The target is a bacterial protein annotated as containing an alpha-D-phosphohexomutase C-terminal domain, and the sequence used here may be just one domain of it. Its binding site is a face of beta strands, where aromatic and charged side chains mix, together with the neighbouring loops.

The target sequence is: MTAKLGNPIYQRIDAPATPEQKDRLKKLSPDDVTATTLAGDAITAKLTKAPGNQAAIGGLKVTTAEGWFAARPSGTENVYKIYAESFKDEAHLQAIFTEAEAIVTSALG

The starting design, a helical minibinder of 74 residues, is: GDDNLSKEEITQKGFDLIYNALFEVHKERGKISKRKALIFKIAMDAVSELVAEAKSLSEAKAHVKAYKKYLLSI

A model of the two together, with the target as the first chain:
């Protein structure tokens, strides 16, 4: 029997970011994300603000039923971080990372 | 602390703490079931709300500490 329940995988990567790029990442809006799918799954939410007090979360979180990513500037280093989790497998996680980088690159303009 | 910490800075630092705590939990627990990972995601959403409402870094840290302890307990 093939694996049917998936194997959740959570990882993070760093990508280079200038101070200007980090500032733009902090100021993204959901409208800057034109994609409707992530790694083959429908996007269920795009978040840039905390629901409770509308404070900017300092980045972008995108979710689907099968995984999510969050892209956030580093407060002290010239990088931004992508945190991602897949509820399927490693290949799906890598697709999430690849598409997350594309989404962020496109949104940063 | 520093009187110049803005609400935005407290939230940013608090979210960094959340994401790092989740990473540490995964390292300590190793492989977990999909059902448990979904519970972890719900808990992360909840603590994110608390951190976003925090008025000090100390308050944000307390929320993250409780969050990490909860994840390690289940």
């Amino acid at each position: 029997m093939t694996a049917k329940l998936g194997n959740p995988i959570y990882q993070r990567i760093d990508a280079p970011a200038t101070p200007e790029q980090k500032d733009r990442l902090k100021k993204l809006s959901p409208d800057d994300v034109t994609a409707t799918t992530l790694a083959g799954d429908a996007i269920t939410a795009k978040l840039t603000k905390a629901p409770g007090n509308q404070a900017a979360i300092g980045g972008l979180k995108v979710t689907t039923a099968e995984g999510w990513f969050a892209a956030r500037p580093s407060g002290t280093e010239n990088v931004y971080k992508i945190y991602a989790e897949s509820f399927k497998d490693e290949a799906h996680l890598q697709a999430i990372f690849t598409e997350a980088e594309a989404i962020v690159t496109s949104a940063l303009g | 602390g520093d009187d110049n910490l803005s609400k935005e800075e407290i939230t940013q630092k608090g979210f960094d703490l959340i994401y790092n705590a989740l990473f540490e939990v995964h390292k300590e627990r190793g492989k977990i079931s999909k059902r448990k990972a979904l519970i972890f995601k719900i808990a992360m959403d909840a603590v994110s709300e608390l951190v976003a409402e925090a008025k000090s870094l100390s308050e944000a840290k307390a929320h993250v500490k409780a969050y990490k302890k909860y994840l390690l307990s289940i």

The target's strands present Y10, K61, W68, R72, Y83 and E85, while its loops supply E66, F87 and the stretch from A50 to G58. Every complex described here is a computed model, and every outcome is a prediction rather than a measurement. Each mutant alters the binder and is compared with the working design, meaning the best one so far.

What does F15Y do in the binder's first helix, where F15 rests against target I57? It brings a predicted gain and enters the working design. Y15 keeps I57 and also reaches target A50, while binder K7 and A52 add contacts with the same loop. The slightly longer side chain probably seats the binder more fully against it.

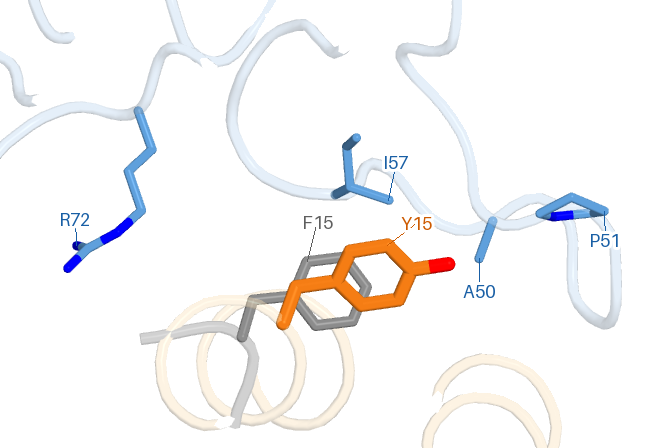
F15Y near target A50, P51, I57 and R72, with the old side chain gray, the new one orange and target residues blue. Only one of the repeated predictions is pictured each time, with dashes for its possible hydrogen bonds; the text follows the consensus of the predictions, so the two can differ.

How does L38Q fare, putting a polar amide in place of a second-helix leucine that touches target F87? The change is predicted to be harmless but no help, so the working design keeps leucine. Q38 makes no lasting contact with the target, which suggests that this design can spare that touch.

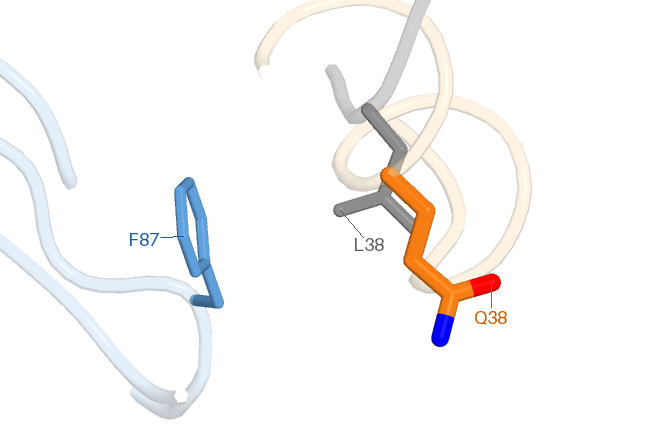
L38Q beside target F87.

What happens with E8D+L22F, given that binder E8 lies against target A56 and binder L22 against target Y10? The predicted effect is negative, and the pair is dropped. The mutant cannot be placed reliably on the target, so no contacts show whether the shorter acid, the bulkier ring or both are responsible.

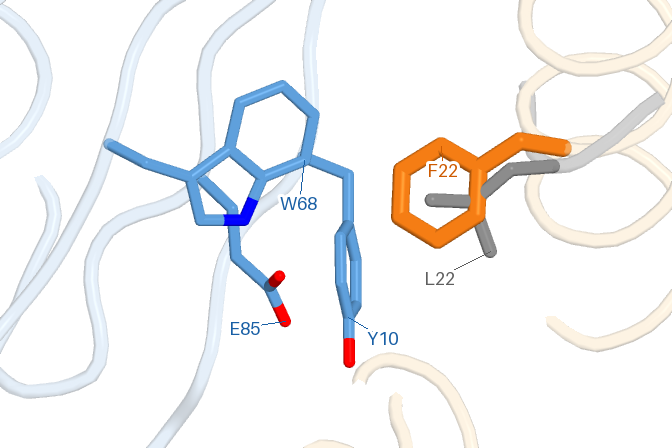
L22F among target Y10, W68 and E85.

Binder Y19, in the first helix, sits against target W68, A70, R72 and Y83, and its backbone hydrogen-bonds to target Y10. What follows from Y19L? The predicted effect is neutral, and tyrosine stays. Leucine keeps all those partners; elsewhere, binder Q12 gains target A56, and binder Y15 trades target A50 for R72. A sizeable nonpolar side chain seems sufficient here, even without a ring.

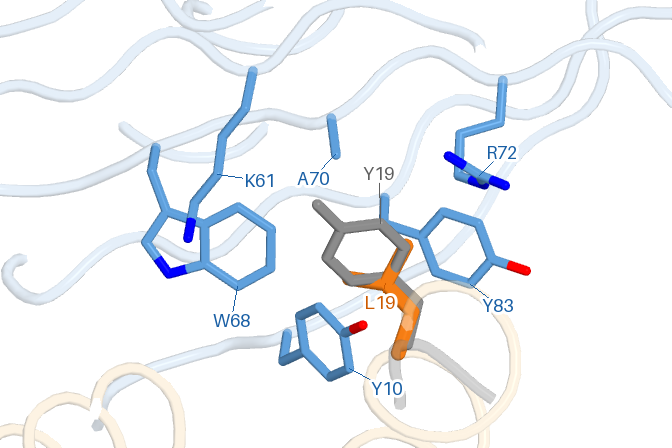
Y19L with target Y10, W68, A70, R72 and Y83.

What if L38F offers target F87 an aromatic neighbour in place of the leucine it touches? There is neither a predicted gain nor a loss, and the change is left behind. Aromatic rings can stack, but F38 finds no stable partner on the target. A new hydrogen bond from binder H26 to target E85 brings no evident net benefit.

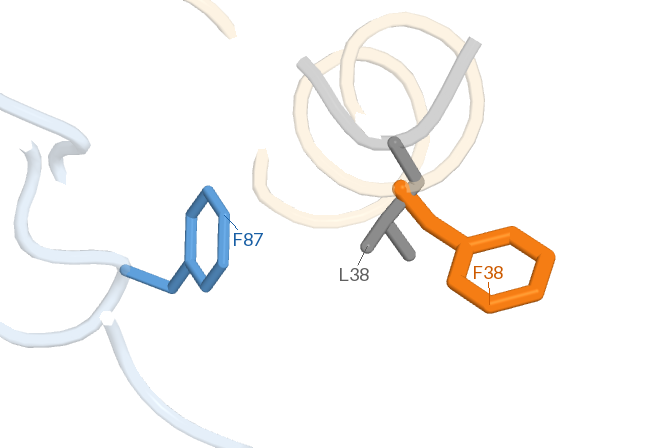
L38F next to target F87.

Binder T11 hydrogen-bonds to target N53 and touches A55, while binder M44, in the second helix, leans on target W68. How does T11F+M44Y turn out? It gives a large predicted loss and is discarded. No dependable bound arrangement emerges. Either ring might crowd the interface, and phenylalanine lacks threonine's hydrogen-bonding group, but the two effects cannot be separated.

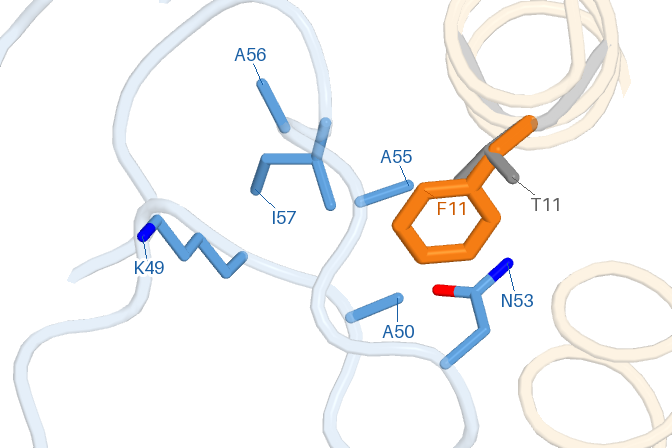
T11F, overlaid on the earlier design's pose, near target A50, N53, A55, A56 and I57.

What about K34R+A62K, where second-helix K34 forms a salt bridge with target E66 and third-helix A62 has no regular target contact? The predicted gain is large, and both changes join the working design. R34 keeps the salt bridge and adds a hydrogen bond to the backbone of target F87, while K62 remains without a partner. Arginine's broad charged tip can serve several acceptors at once, a plausible explanation, although neither change is tested alone.

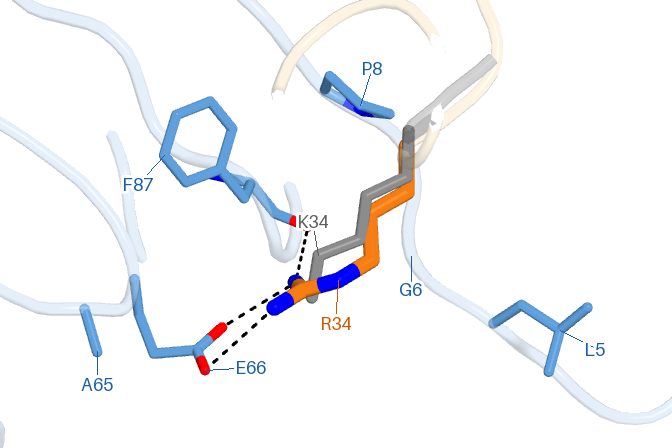
K34R with target L5, P8, E66 and F87.

Binder H26 ends up against target Y10 in this design, and binder R34 holds target E66 and F87. What comes of H26L+R34K? The predicted effect is strongly negative, so histidine and arginine remain. L26 still touches Y10 and K34 still pairs with E66, but the bond to the F87 backbone disappears. This fits a useful role for arginine, though losing histidine may also matter.

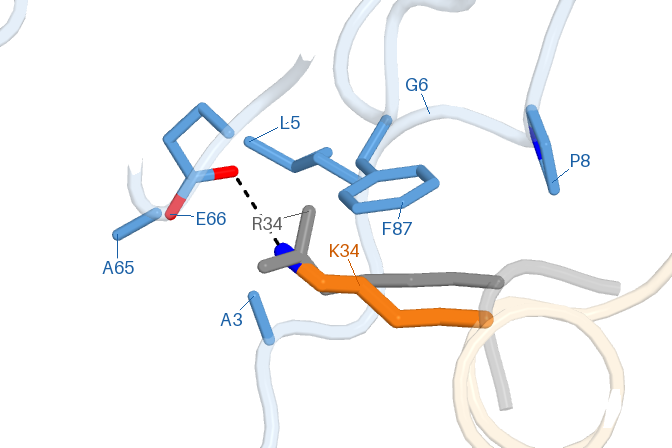
R34K with target L5, P8, E66 and F87.

What does Y19A do to the position that meets target W68, A70, R72 and Y83? It is predicted to be very harmful and is not kept. A19 retains only Y83 and the backbone hydrogen bond to target Y10, and binder A52 loses target G52. Since leucine is tolerated here, the likely requirement is enough bulk to cover the strands, which a methyl group cannot supply.

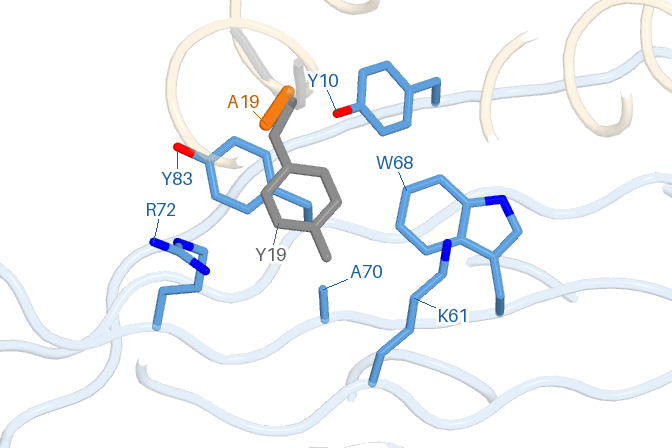
Y19A facing target Y10, W68, A70, R72 and Y83.

Binder D16, in the first helix, forms a salt bridge with target R72. Which way does D16S move the design? It is predicted to be helpful, and serine is carried forward. S16 only grazes R72, so the contacts do not explain the gain. One possibility is that the salt bridge fails to repay the cost of stripping water from the aspartate.

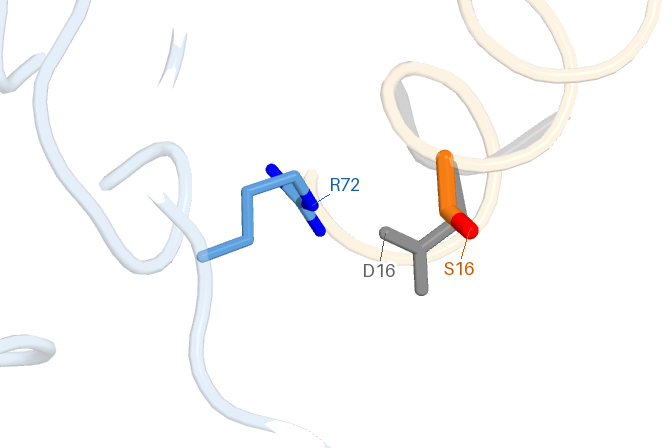
D16S beside target R72.

How does the design respond to L22R, which puts a charge where leucine now lies against target Y10 and W68? The result is a predicted loss, and leucine stays. R22 keeps Y10 and forms a salt bridge with target E85, but leaves W68. Binder H26 gains a hydrogen bond to the Y10 backbone, while binder Q12 loses its bond to target A56. The new polar links apparently fail to make up for what is given up.

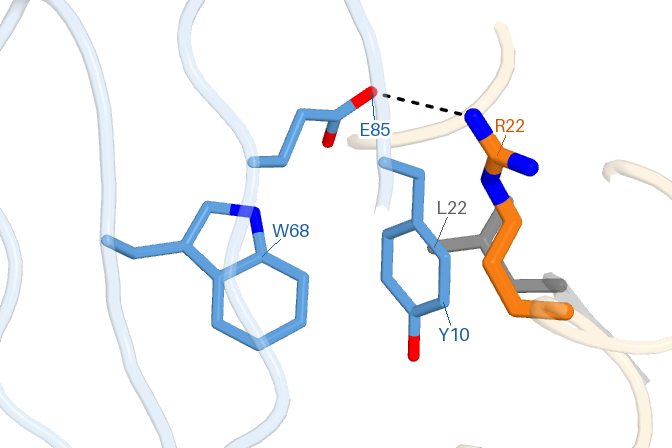
L22R among target Y10, W68 and E85.

What is the effect of E8Y, early in the first helix, where glutamate touches target A56? A large predicted loss keeps it out of the working design. Y8 reaches both A56 and G58 of the target, but binder K7 and T11 lose contacts with target N53, and binder Q12 loses its hydrogen bond to A56. The ring probably disturbs how its neighbours meet the loop.

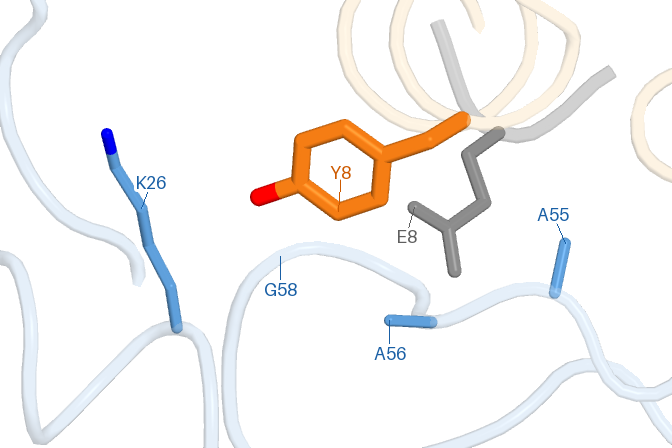
E8Y near target K26, A55, A56 and G58.

Second-helix K41 lies on target W68 and F87, close to the like charge of target K61. What does K41Y bring? It is predicted to be harmless, with no clear advantage, and is not adopted. Y41 keeps both aromatic partners and hydrogen-bonds to K61. Binder H26 also bonds to target E85, but binder Q12 loses its bond to target A56, so benefits and costs may cancel.

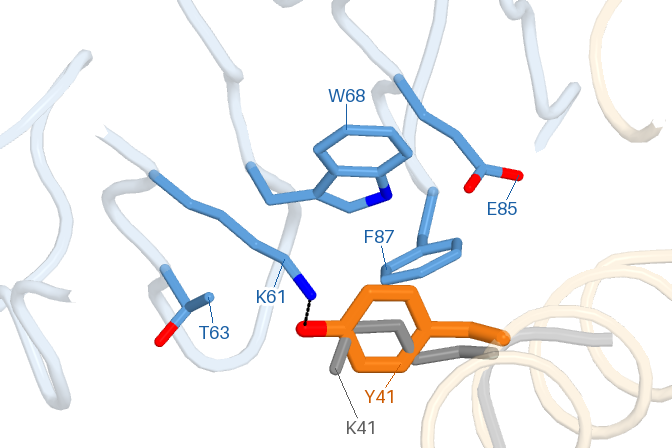
K41Y with target K61, T63, W68, E85 and F87.

And L38A, which shortens the leucine resting on target F87? This mutant is predicted to be very harmful, and the working design is unchanged. A38 loses touch with the target and binder Q12 loses its bond to target A56, although binder H26, K31 and I32 gain contacts. Glutamine and phenylalanine also give up F87, without penalty, so that loss alone is no explanation. Side-chain size may matter, or the changes adopted since may make the position more sensitive.

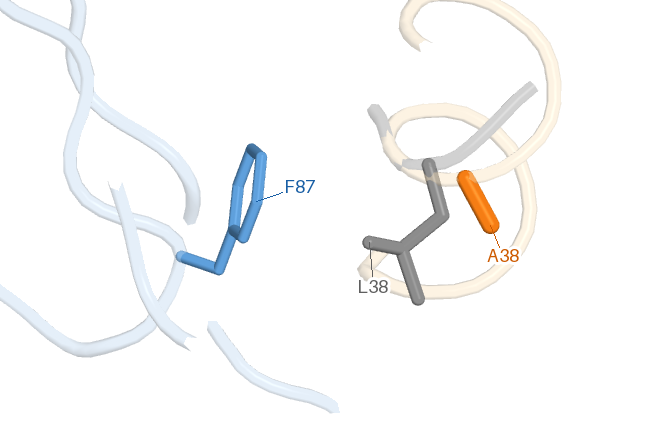
L38A beside target F87.

What happens when L22Y sets a tyrosine where leucine meets target Y10 and W68? The predicted effect is negative, and the change is set aside. Y22 keeps both partners and hydrogen-bonds to target E85, and binder D45 pairs with target K61. Further along, however, binder K7 and T11 lose contacts with target N53, and binder Y15 loses target A50. Accommodating the ring may shift the first helix away from that loop.

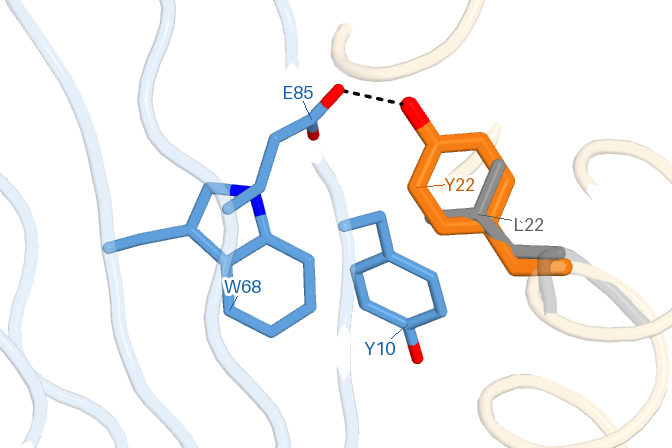
L22Y among target Y10, W68 and E85.

Binder Y19 covers target W68, A70, R72 and Y83, and binder F23, a turn away, touches target Y10 and Q11. How does Y19L+F23Q fare? It shows a large predicted loss, and neither change is kept. L19 no longer reaches R72, and Q23 holds Y10 but not Q11. Because Y19L alone is neutral in an earlier design, suspicion falls on F23Q or on removing both rings together.

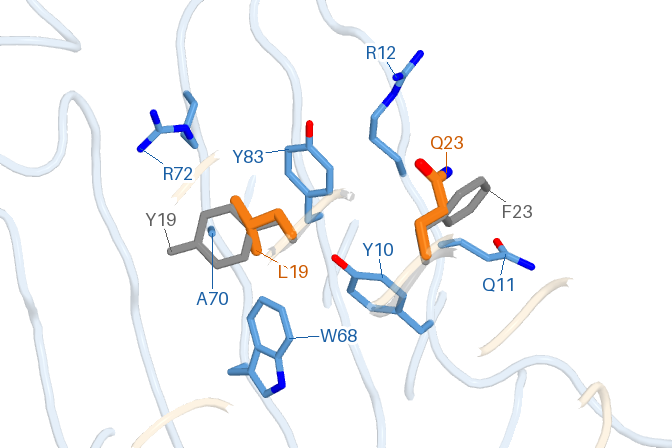
Y19L+F23Q with target Y10, Q11, W68, A70, R72 and Y83.

What does Y15N do where tyrosine spans target A50 and I57? The predicted effect is strongly negative, so Y15 remains. N15 hardly reaches I57, and a new salt bridge between binder D45 and target K61 does not compensate. A short polar side chain seems poorly suited to a nonpolar patch that phenylalanine reaches and tyrosine covers more fully.

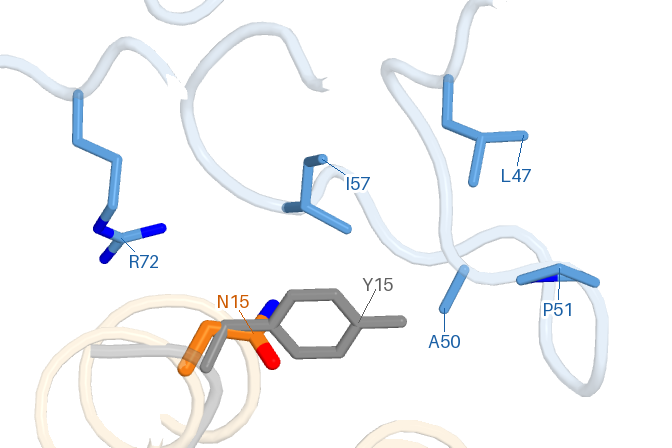
Y15N near target L47, A50, P51, I57 and R72.

In the second helix, M44 rests on target W68 and D45 just brushes target K61. What is the outcome of M44Y+D45H? The predicted loss is large, and the pair is rejected. The mutant's placement is too uncertain for contacts to be read. Both mutants containing M44Y behave this way, hinting that a rigid ring fits less well than flexible methionine, but each carries another change.

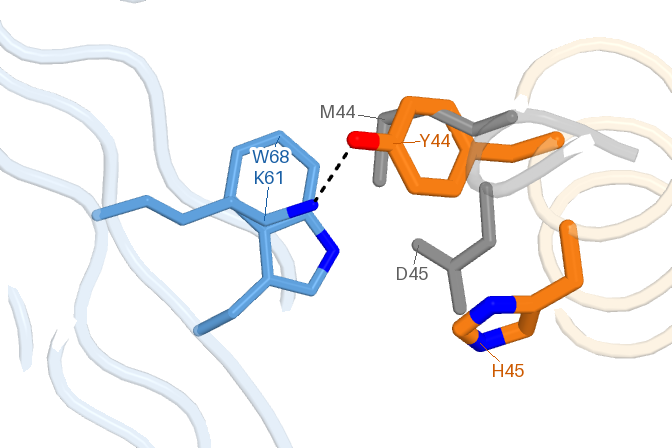
M44Y+D45H beside target K61 and W68.

Binder K7 hydrogen-bonds to the backbone of target N53 and lies along N53 and A55, while binder L22 meets target Y10 and W68. Where does K7F+L22M lead? It is predicted to be very harmful and is not taken up. F7 retains only A55, and M22 only Y10. The lost hydrogen bond and the reduced packing could each contribute.

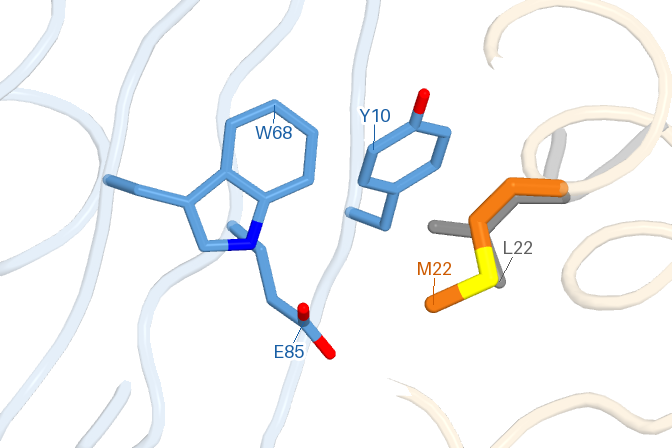
L22M among target Y10, W68 and E85.

The best design overall carries F15Y+D16S+K34R+A62K. It shows a large predicted gain over the start, and its interface is modelled with confidence.

Its sequence is: GDDNLSKEEITQKGYSLIYNALFEVHKERGKISRRKALIFKIAMDAVSELVAEAKSLSEAKKHVKAYKKYLLSI

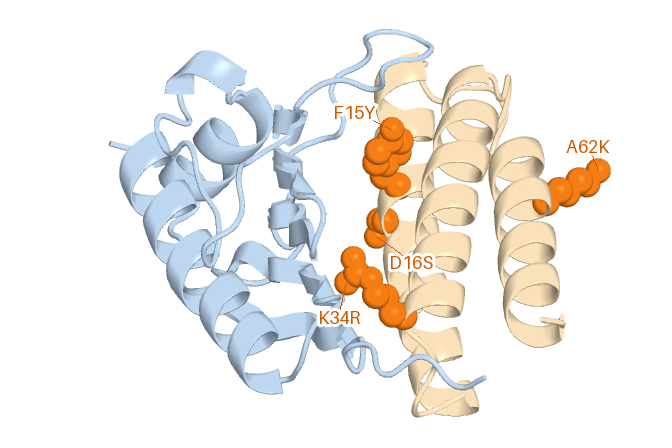
The whole final complex, with the target pale blue, the binder pale orange and side chains that differ from the start as orange spheres.

Against this target, the predictions favor a first helix with substantial, mostly nonpolar side chains. That means tyrosine at binder position 15 against target A50 and I57, and tyrosine or leucine at 19 over target W68, A70, R72 and Y83. Leucine does best at 22, against target Y10 and W68, with phenylalanine probably preferred at 23. Binder K7, T11 and Q12 supply hydrogen bonds to the target loop around N53 and A56, and serine is favored over aspartate at 16.

On the second helix, the favored design has arginine at 34, adopted together with K62, reaching target E66 and the F87 backbone. It keeps leucine at 38 and methionine at 44, while 41 accepts lysine or tyrosine. The predictions argue against alanine at 19 or 38, asparagine at 15, tyrosine at 8, arginine or tyrosine at 22 and, less certainly, tyrosine at 44. They also give no automatic reward for an added salt bridge or hydrogen bond, especially when existing contacts with the target loop are lost along the way.